The target is 4a-hydroxytetrahydrobiopterin dehydratase from Rhodobacterales.

Target sequence: MTTTRCGHDTPTLSRSEAKAFMAARLPDWILSENGQSIERRFDVKGFAKAVYLCNLATYLADKSGHHPDLQLGWGYFSIRYTTHDADNGAGGLSVVDLHAAETFDQAIA

Starting nanobody (VHH) binder, numbered sequentially along the chain: EVQLLESGGGEVQPGGSLRLSCAASGFTLSGRMNSWYRQAPGKQREWVSVIIPDDFPMYAESVKGRFTISRDNAKNTLYLQMSSLRAEDTAVYYCTSQTLGDRPSSPEDYYWGQGTLVTVKP

Predicted starting complex, target first:
């Protein structure tokens, strides 16, 4: 028997599955148009708060082993989750992304 | 030393129920992604269900509403409660355990059990 996995055999979510979860549990996050990622943007005062959120996201990512894409500037911070290894390396949105987003929301609550 | 042991398979009538168990030893299921897969004779292995930390489950569309995945961290055991079984559910069922990280690390990134046979009579 031959196994053809890249270390994470994670199925991708359909657009409808993702929307249902997000409506119930991630109302502040936006699903990308192609359904492969979720993102939340924060408008903040100054630069220091944006850097604080970036550092928190870094801590959570290193703790979990699942890393987002991060953007920040004066007055904003943006965080996006996707799973590059999902669907045997094709990439997409997975349960890990939903869980990571929920964990981030809980940490800033 | 590391082991996943499935049990609870067997023969069942259509519409019946079974509960599969997967006991982990040599490592801890908590903090990991734990899944059930199945492989029917002559078919490709297919994903059935997954649970990740804080008991966040997802299901393949073909089993949604009929199967329930759960994990008992105190017993270090993964479960699959199957109900309303159909002939097309006949397969060898495997449990798995994988890390949640997006970086390759080591051979213990994922483990597979030996499987347990579920037969739903025609």
């Amino acid at each position: 028997m031959t196994t053809t996995r890249c270390g994470h055999d994670t199925p991708t979510l359909s657009r409808s599955e993702a929307k249902a979860f997000m409506a119930a549990r991630l109302p502040d996050w936006i699903l990308s148009e192609n359904g492969q990622s979720i993102e939340r943007r924060f408008d903040v005062k100054g630069f220091a708060k944006a850097v604080y959120l970036c550092n928190l996201a870094t801590y959570l990512a290193d703790k979990s082993g699942h890393h987002p894409d991060l953007q920040l500037g004066w007055g904003y911070f943006s965080i996006r989750y996707t799973t590059h290894d999902a669907d045997n390396g094709a990439g997409g949105l997975s349960v890990v992304d939903l869980h990571a987003a929920e964990t981030f929301d809980q940490a800033i609550a | 030393e590391v082991q996943l042991l499935e049990s609870g398979g067997g023969e069942v009538q259509p519409g019946g129920s079974l509960r599969l168990s997967c006991a982990a030893s040599g490592f801890t299921l908590s903090g990991r992604m734990n899944s059930w897969y199945r492989q029917a004779p002559g078919k490709q292995r297919e994903w059935v269900s997954v649970i990740i930390p804080d008991d966040f489950p997802m299901y393949a569309e073909s089993v949604k509403g009929r199967f329930t995945i759960s994990r008992d961290n105190a017993k270090n055991t993964l479960y699959l409660q199957m109900s309303s079984l159909r002939a097309e559910d006949t397969a060898v069922y495997y449990c798995t355990s994988q890390t949640l990280g997006d970086r390759p690390s080591s051979p213990e990134d994922y483990y597979w059990g030996q499987g347990t046979l579920v037969t739903v009579k025609p």

Every structure and outcome here comes from computational prediction, and none has been measured.

What does Ile52His + Gly101His + Tyr110Thr do to the starting binder?

Prediction: The combination is predicted to be deleterious. In the parent, meaning the best design so far, Ile52 of CDR2 rests against target Val95 and His99. In CDR3, Gly101 grazes target Ser64, Gly65 and His66, while Tyr110 has no stable contact. The variant cannot be placed reliably on the target, and no single substitution can be blamed.

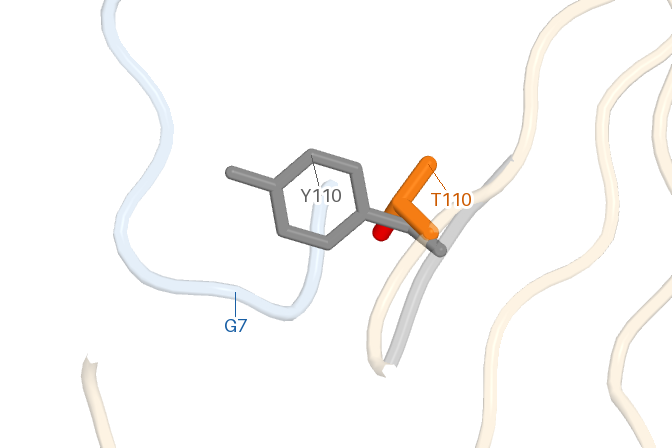
Tyr110Thr is overlaid on the parent's pose near target Gly7, with the old side chain gray, the new one orange and the target blue. Each close-up shows one of several predicted models, with close polar atoms joined by dashes; some don't hold up in repeat predictions, and the text doesn't count them.

How does Met33Leu + Thr99Ile + Tyr110Ser compare with the same parent?

Prediction: This set is also predicted to be deleterious. Met33 of CDR1 lightly touches target Thr10 and Val96, and neither CDR3 residue has a consistent partner. With no dependable model of the new complex, contacts cannot explain the decline.

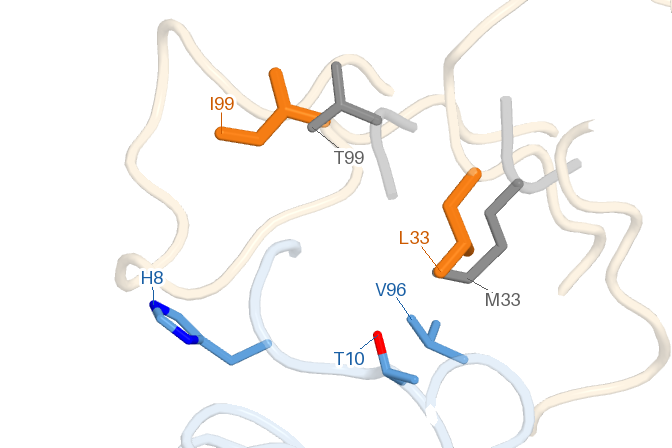
Met33Leu and Thr99Ile are shown with target His8, Thr10 and Val96.

What follows from Leu100Val in CDR3?

Prediction: The substitution is predicted to be deleterious. Leu100 just reaches target Ser64, His66 and Val96. Valine is shorter and branches nearer the backbone, so it may lose that reach or reshape the loop, though the variant's position is too uncertain to tell.

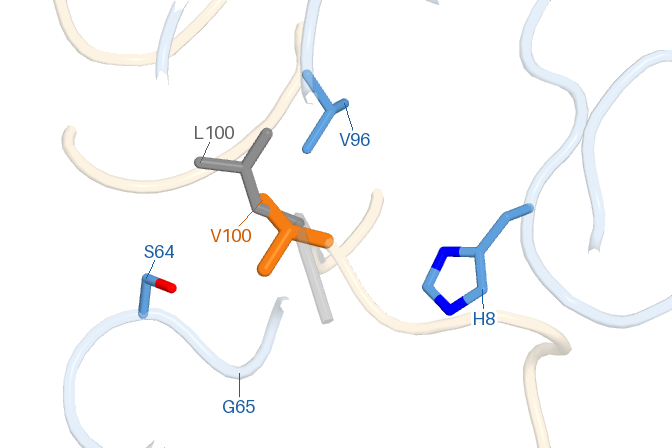
Leu100Val is overlaid on the parent's pose beside target His8, Ser64, Gly65 and Val96.

What is the effect of Pro53Asp + Pro104Arg + Tyr110Gln?

Prediction: Together they are predicted to be beneficial, and this variant becomes the parent. In CDR3, where the old residues had no stable contacts, Arg104 brushes target His8 and Gln110 skims Thr3, Thr4, Cys6 and Gly7. In CDR2, Asp53 gives up proline's contact with target His99, but binder Phe56 now meets that histidine.

Binder Asp55 gains a salt bridge to target Arg25, while also approaching the like-charged Glu102. Binder Asp102 loses its hydrogen bonds to target His67. Removing the prolines may let both loops settle differently, but the contributions cannot be separated here.

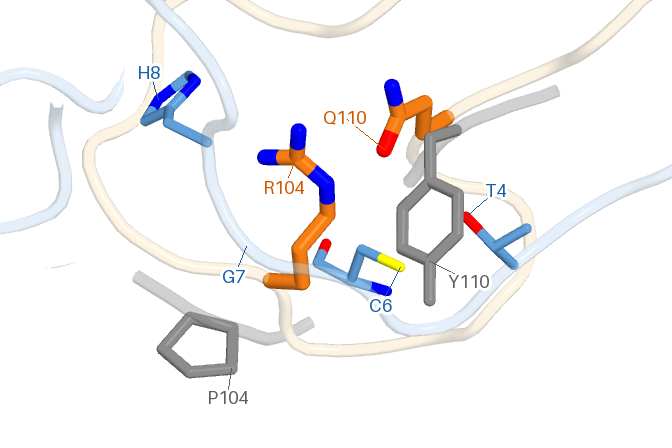
Tyr110Gln and Pro104Arg appear with target Thr4, Cys6, Gly7 and His8.

How does the binder respond to Asp55Arg + Thr99Leu + Asp102Ser?

Prediction: The changes are predicted to be neutral, so the parent stays. Binder Asp55 pairs with target Arg25 and lies close to Glu102. Arginine reverses this arrangement, forming a salt bridge to target Glu102 and a hydrogen bond to His99 while pressing against the positive Arg25. Either charge thus meets both attraction and repulsion, which may explain the tie. Binder position 99 still lacks a partner, and position 102 remains in only light contact.

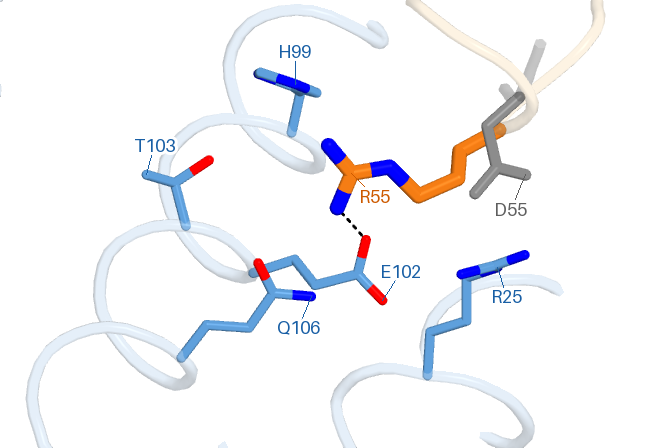
Asp55Arg is shown among target Arg25, His99 and Glu102.

What happens with Asp53Glu + Asp102Leu + Arg104Gly?

Prediction: This trio is predicted to be strongly deleterious. In the parent, Asp53 has no lasting contact, Asp102 grazes target Gly65, His66, His67 and Asp85, and Arg104 brushes target His8. Leucine may suit that polar patch poorly, and glycine may loosen CDR3, but there is no reliable pose to support either idea.

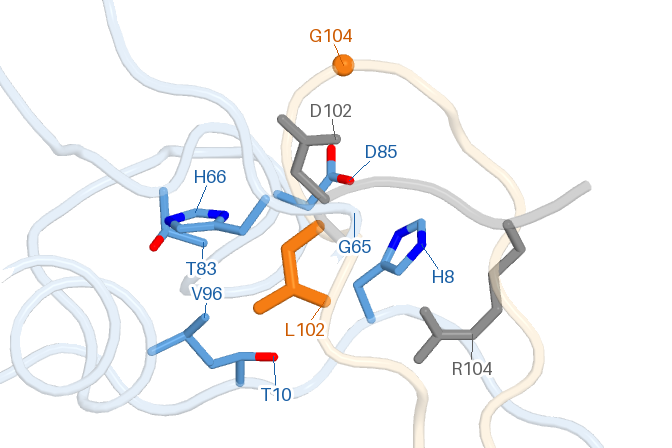
Asp102Leu and Arg104Gly appear with target His8, Gly65, His66 and Asp85.

How does Asp55Ser + Pro57Ile + Gln110Tyr fare?

Prediction: The set is predicted to be beneficial and is carried forward. Ser55 replaces the salt bridge with a hydrogen bond from its backbone to target Arg25, and being uncharged it plausibly avoids repulsion from target Glu102. Ile57, like the proline, makes no stable contact, while Tyr110 lies against target Gly7.

Binder Asp53 now hydrogen-bonds to target His99, and binder Met58 reaches target Leu98. Binder Met33, Tyr37 and Ile52 lose packing against target Thr10, Asp9 and Val95, respectively. The gain belongs to the combination as a whole.

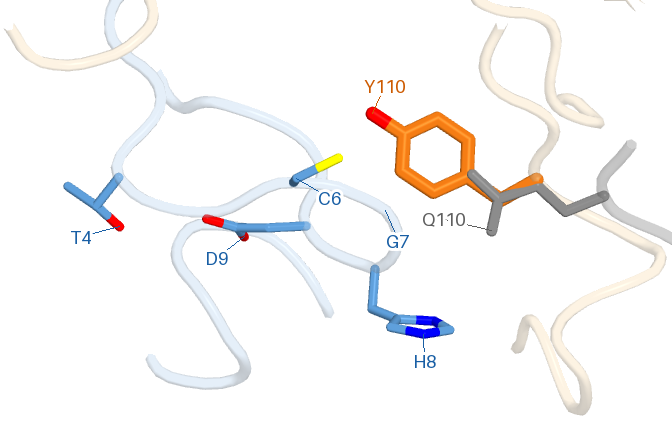
Gln110Tyr is shown beside target Cys6, Gly7, His8 and Asp9.

What does Ile52Leu do in CDR2?

Prediction: It is predicted to be deleterious. Both isomers sit against target His99, and framework Arg45 even gains a salt bridge to target Asp9. The contacts do not account for this outcome.

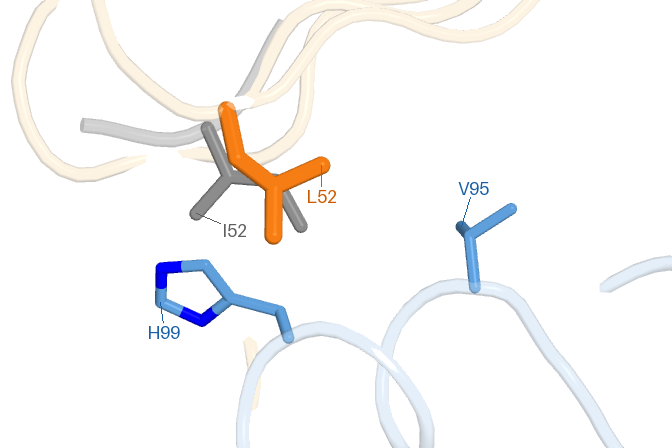
Ile52Leu appears with target Val95 and His99.

What comes of Phe56Tyr + Gly101His + Tyr110Leu?

Prediction: These substitutions are predicted to be deleterious. Phe56 of CDR2 nestles among target Phe21, Val95, Leu98 and His99, whereas tyrosine meets only His99 and Glu102. Its hydroxyl may be unwelcome in this largely nonpolar patch. Binder Asp53 and Ser55 also lose their hydrogen bonds to the target. However, His101 now presses on target Gly65, and position 110 shifts from target Gly7 to Asp9, so tyrosine need not be the cause.

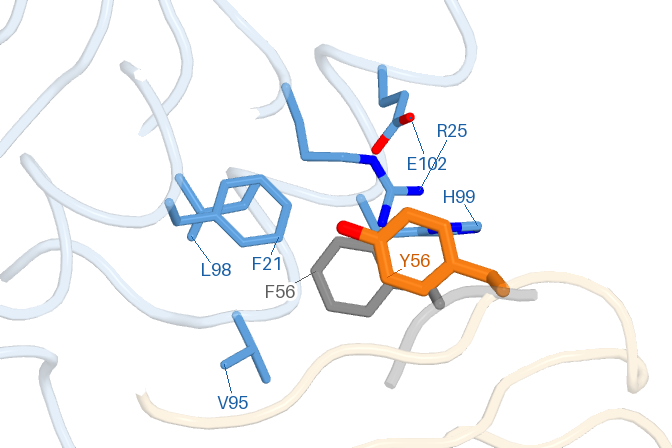
Phe56Tyr is shown with target Phe21, Val95, Leu98, His99 and Glu102.

What is the effect of Met33Leu on its own?

Prediction: Leucine is predicted to be beneficial, giving a new parent. Met33 contacts target Val95 and Val96, while Leu33 keeps only Val95. Nearby, binder Trp47 gains a hydrogen bond to the backbone of target Thr12, and binder Val50 meets target Pro11. The more compact side chain may let these neighbors settle closer. The same substitution was part of a deleterious trio on an earlier parent, so a group's outcome need not apply to each member.

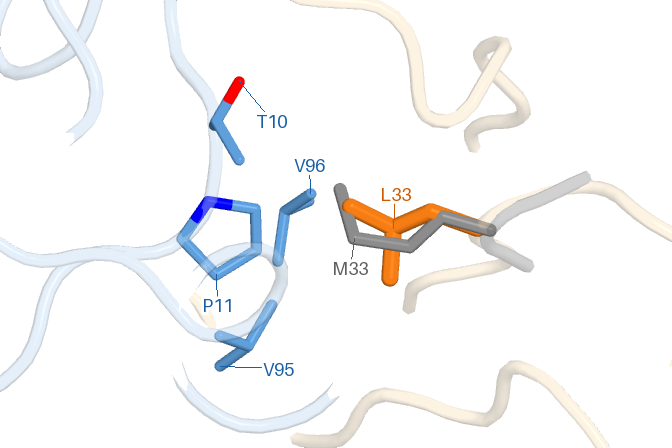
Met33Leu appears among target Thr10, Pro11, Val95 and Val96.

How does Tyr110Gln alone compare with this parent?

Prediction: The return to glutamine is predicted to be beneficial and is kept. Tyr110 rests on target Gly7, whereas Gln110 lies along target His8 and Asp9 and hydrogen-bonds to the Asp9 backbone. A flexible amide seems better suited to this loop than an aromatic ring. Binder Arg45 is also no longer close to the like-charged target Arg5.

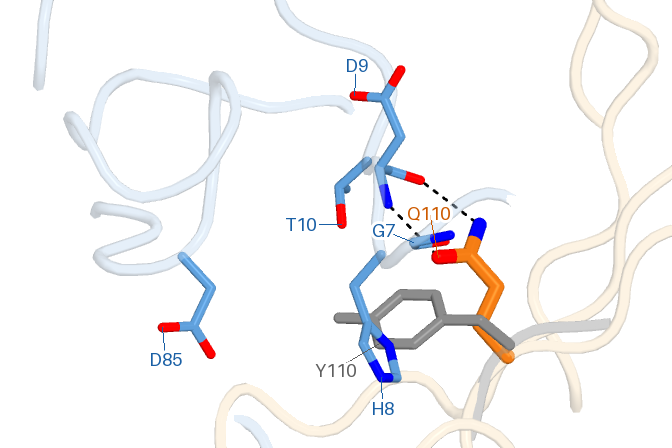
Tyr110Gln is shown with target Gly7, His8, Asp9 and Thr10.

What follows from Ile52Thr + Asp102Gly + Pro107Met?

Prediction: The combination is predicted to be strongly deleterious. In the parent, Ile52 contacts target His99, Asp102 skims target Gly65, His66 and Asp85, and Pro107 has no regular partner. Reduced nonpolar packing or a floppier CDR3 could be responsible, but the variant has no trustworthy placement to examine.

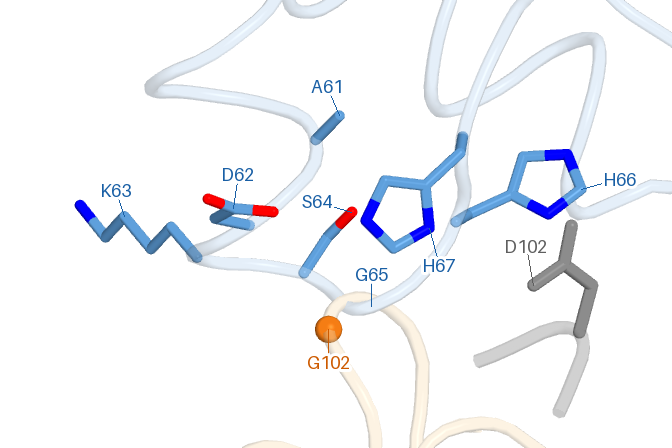
Asp102Gly is overlaid on the parent's pose near target Ser64, Gly65, His66 and His67.

What happens with Leu33Ile in CDR1?

Prediction: Despite its small size, this change is predicted to be strongly deleterious. Residue 33 switches from target Val95 to Val96. Binder Trp47 loses its bond to target Thr12, and binder Val50 and Met58 lose contact with target Pro11 and Val95, respectively. Branching next to the backbone may disturb the fit of this whole surface.

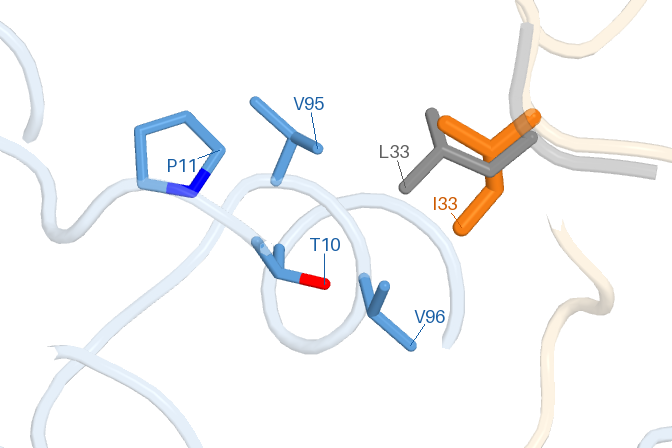
Leu33Ile appears with target Thr10, Pro11, Val95 and Val96.

How does Met58Arg in CDR2 fare?

Prediction: Arginine here is predicted to be strongly deleterious. Met58 spans target Leu13, Phe21, Val95 and Leu98, of which arginine retains only Phe21. Binder Leu33, Tyr37 and Trp47 lose contacts too. A charged group is probably too costly to bury in this hydrophobic patch.

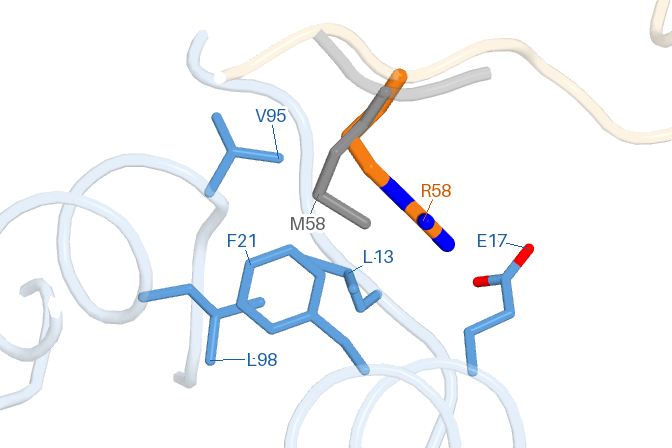
Met58Arg is shown among target Leu13, Glu17, Phe21, Val95 and Leu98.

What does Arg104Glu do in CDR3?

Prediction: The charge reversal is predicted to be deleterious. Arg104 makes glancing contact with target Asp85, while glutamate has no consistent partner. Even at the edge of the interface, trading attraction to that aspartate for repulsion could matter.

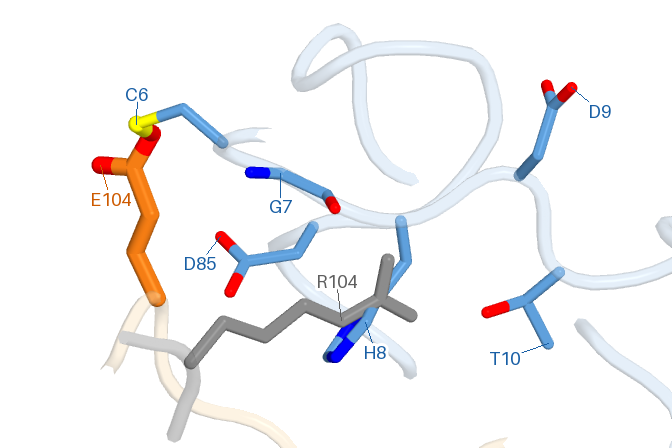
Arg104Glu appears with target His8, Asp9 and Asp85.

How does the binder respond to Gly101Val?

Prediction: This substitution is predicted to be strongly deleterious. Gly101 lightly touches target Ser64, Gly65 and His66, and valine presses against Gly65. Binder Leu100 gains packing with target Val96, and binder Asp102 bonds to the backbone of target His67. These added contacts do not explain the decline. CDR3 may need glycine's small size or backbone freedom here.

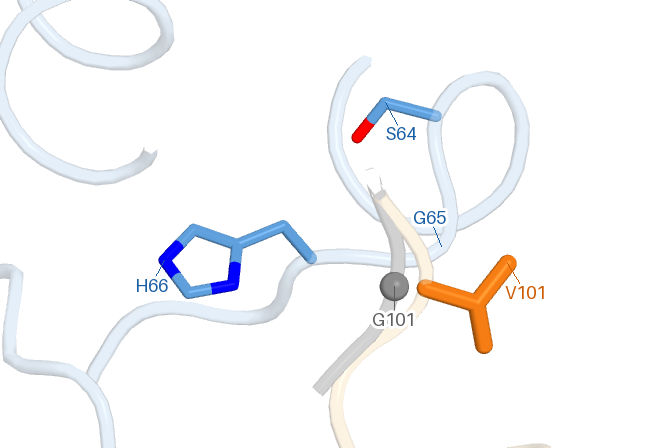
Gly101Val is shown beside target Ser64, Gly65 and His66.

What comes of Asp109Tyr in CDR3?

Prediction: Tyrosine is predicted to be deleterious. Neither residue holds a contact with the target, but neighboring Gln110 loses its packing against target His8. The effect may be indirect, acting through the shape of the loop.

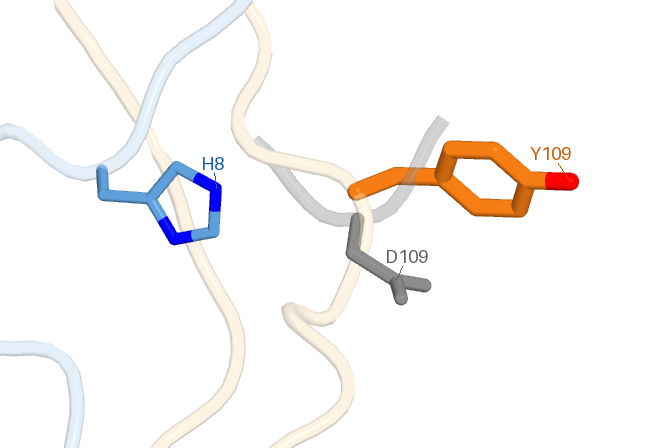
Asp109Tyr appears with target His8.

What is the effect of Leu33Tyr + Ser35Arg + Val50Trp?

Prediction: Together these are predicted to be strongly deleterious. Tyr33 leaves target Val95 for Val96 and His99, hydrogen-bonding to the latter. Arg35 of CDR1 grazes target Asp9 and Thr10 as well as serine's neighbor Pro11. Trp50 of CDR2 keeps valine's partners, target Pro11 and Val95.

Although binder Phe56 gains contact with target Glu102, binder Tyr37 loses packing against target Asp9, and binder Trp47 and Asp53 lose their hydrogen bonds. Three larger side chains may overcrowd the interface.

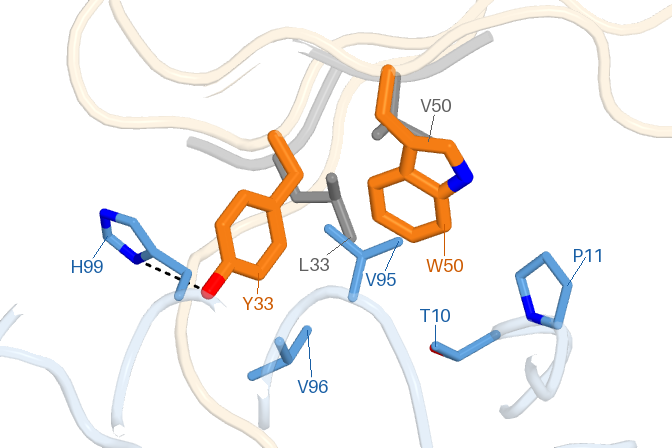
Val50Trp and Leu33Tyr are shown with target Pro11, Val95, Val96 and His99.

How does Gly101Ala + Ser106Val + Pro107Tyr compare with the parent?

Prediction: This CDR3 set is predicted to be deleterious. Ala101 sits against target Gly65, while Val106 and Tyr107 pick up faint contacts with target His8 and Arg5, respectively. The outcome fits a preference for glycine at 101, though this variant does not isolate it.

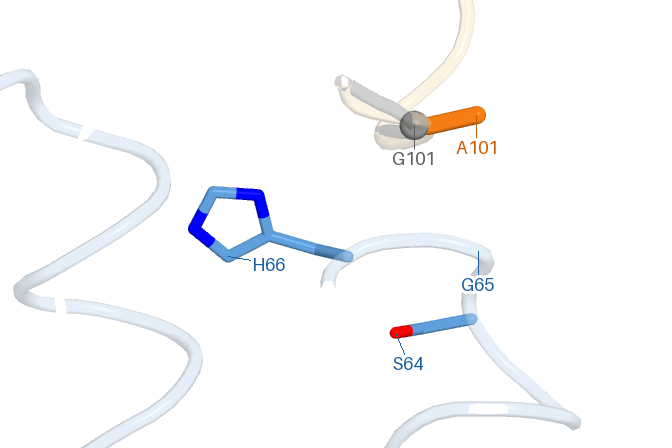
Gly101Ala appears beside target Ser64, Gly65 and His66.

The best design overall carries Met33Leu + Pro53Asp + Asp55Ser + Pro57Ile + Pro104Arg + Tyr110Gln. It is predicted to be far better than the start, and its interface is modelled with confidence.

Final sequence: EVQLLESGGGEVQPGGSLRLSCAASGFTLSGRLNSWYRQAPGKQREWVSVIIDDSFIMYAESVKGRFTISRDNAKNTLYLQMSSLRAEDTAVYYCTSQTLGDRRSSPEDQYWGQGTLVTVKP

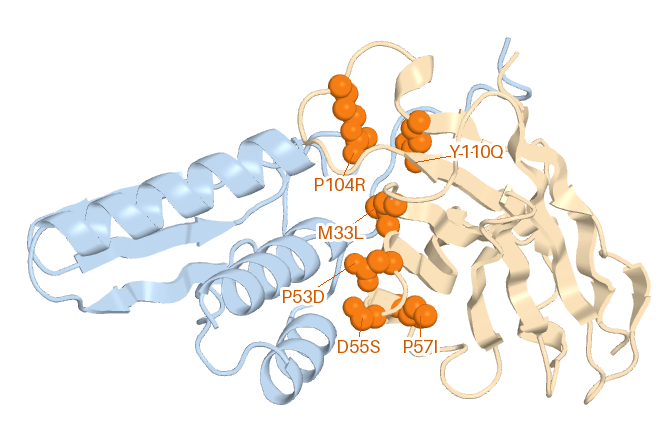
The final complex is shown with the target pale blue, the binder pale orange and the side chains that differ from the start as orange spheres.

Against this target, the predictions favor a closely fitted nonpolar surface over target Leu13, Phe21, Val95, Leu98 and His99. Binder Phe56 and Met58 cover much of it, supported by Leu33, Val50 and Ile52. Shape matters, since leucine is preferred to isoleucine at 33 and the reverse holds at 52. At the rim, the favored design has Asp53 bonded to target His99 and an uncharged Ser55 beside target Arg25, though neither is tested alone.

Along the target loop from Cys6 to Thr12, the predictions favor glutamine at binder position 110, which joins framework Tyr37, Arg45, Trp47 and Trp112 in hydrogen-bonding to the target backbone. Elsewhere in CDR3, they favor keeping Leu100, Gly101, Arg104 and Asp109, even where contact is light or absent. They disfavor arginine at binder position 58, a negative charge at 104, a side chain at 101, and added bulk at 33, 35 and 50 together.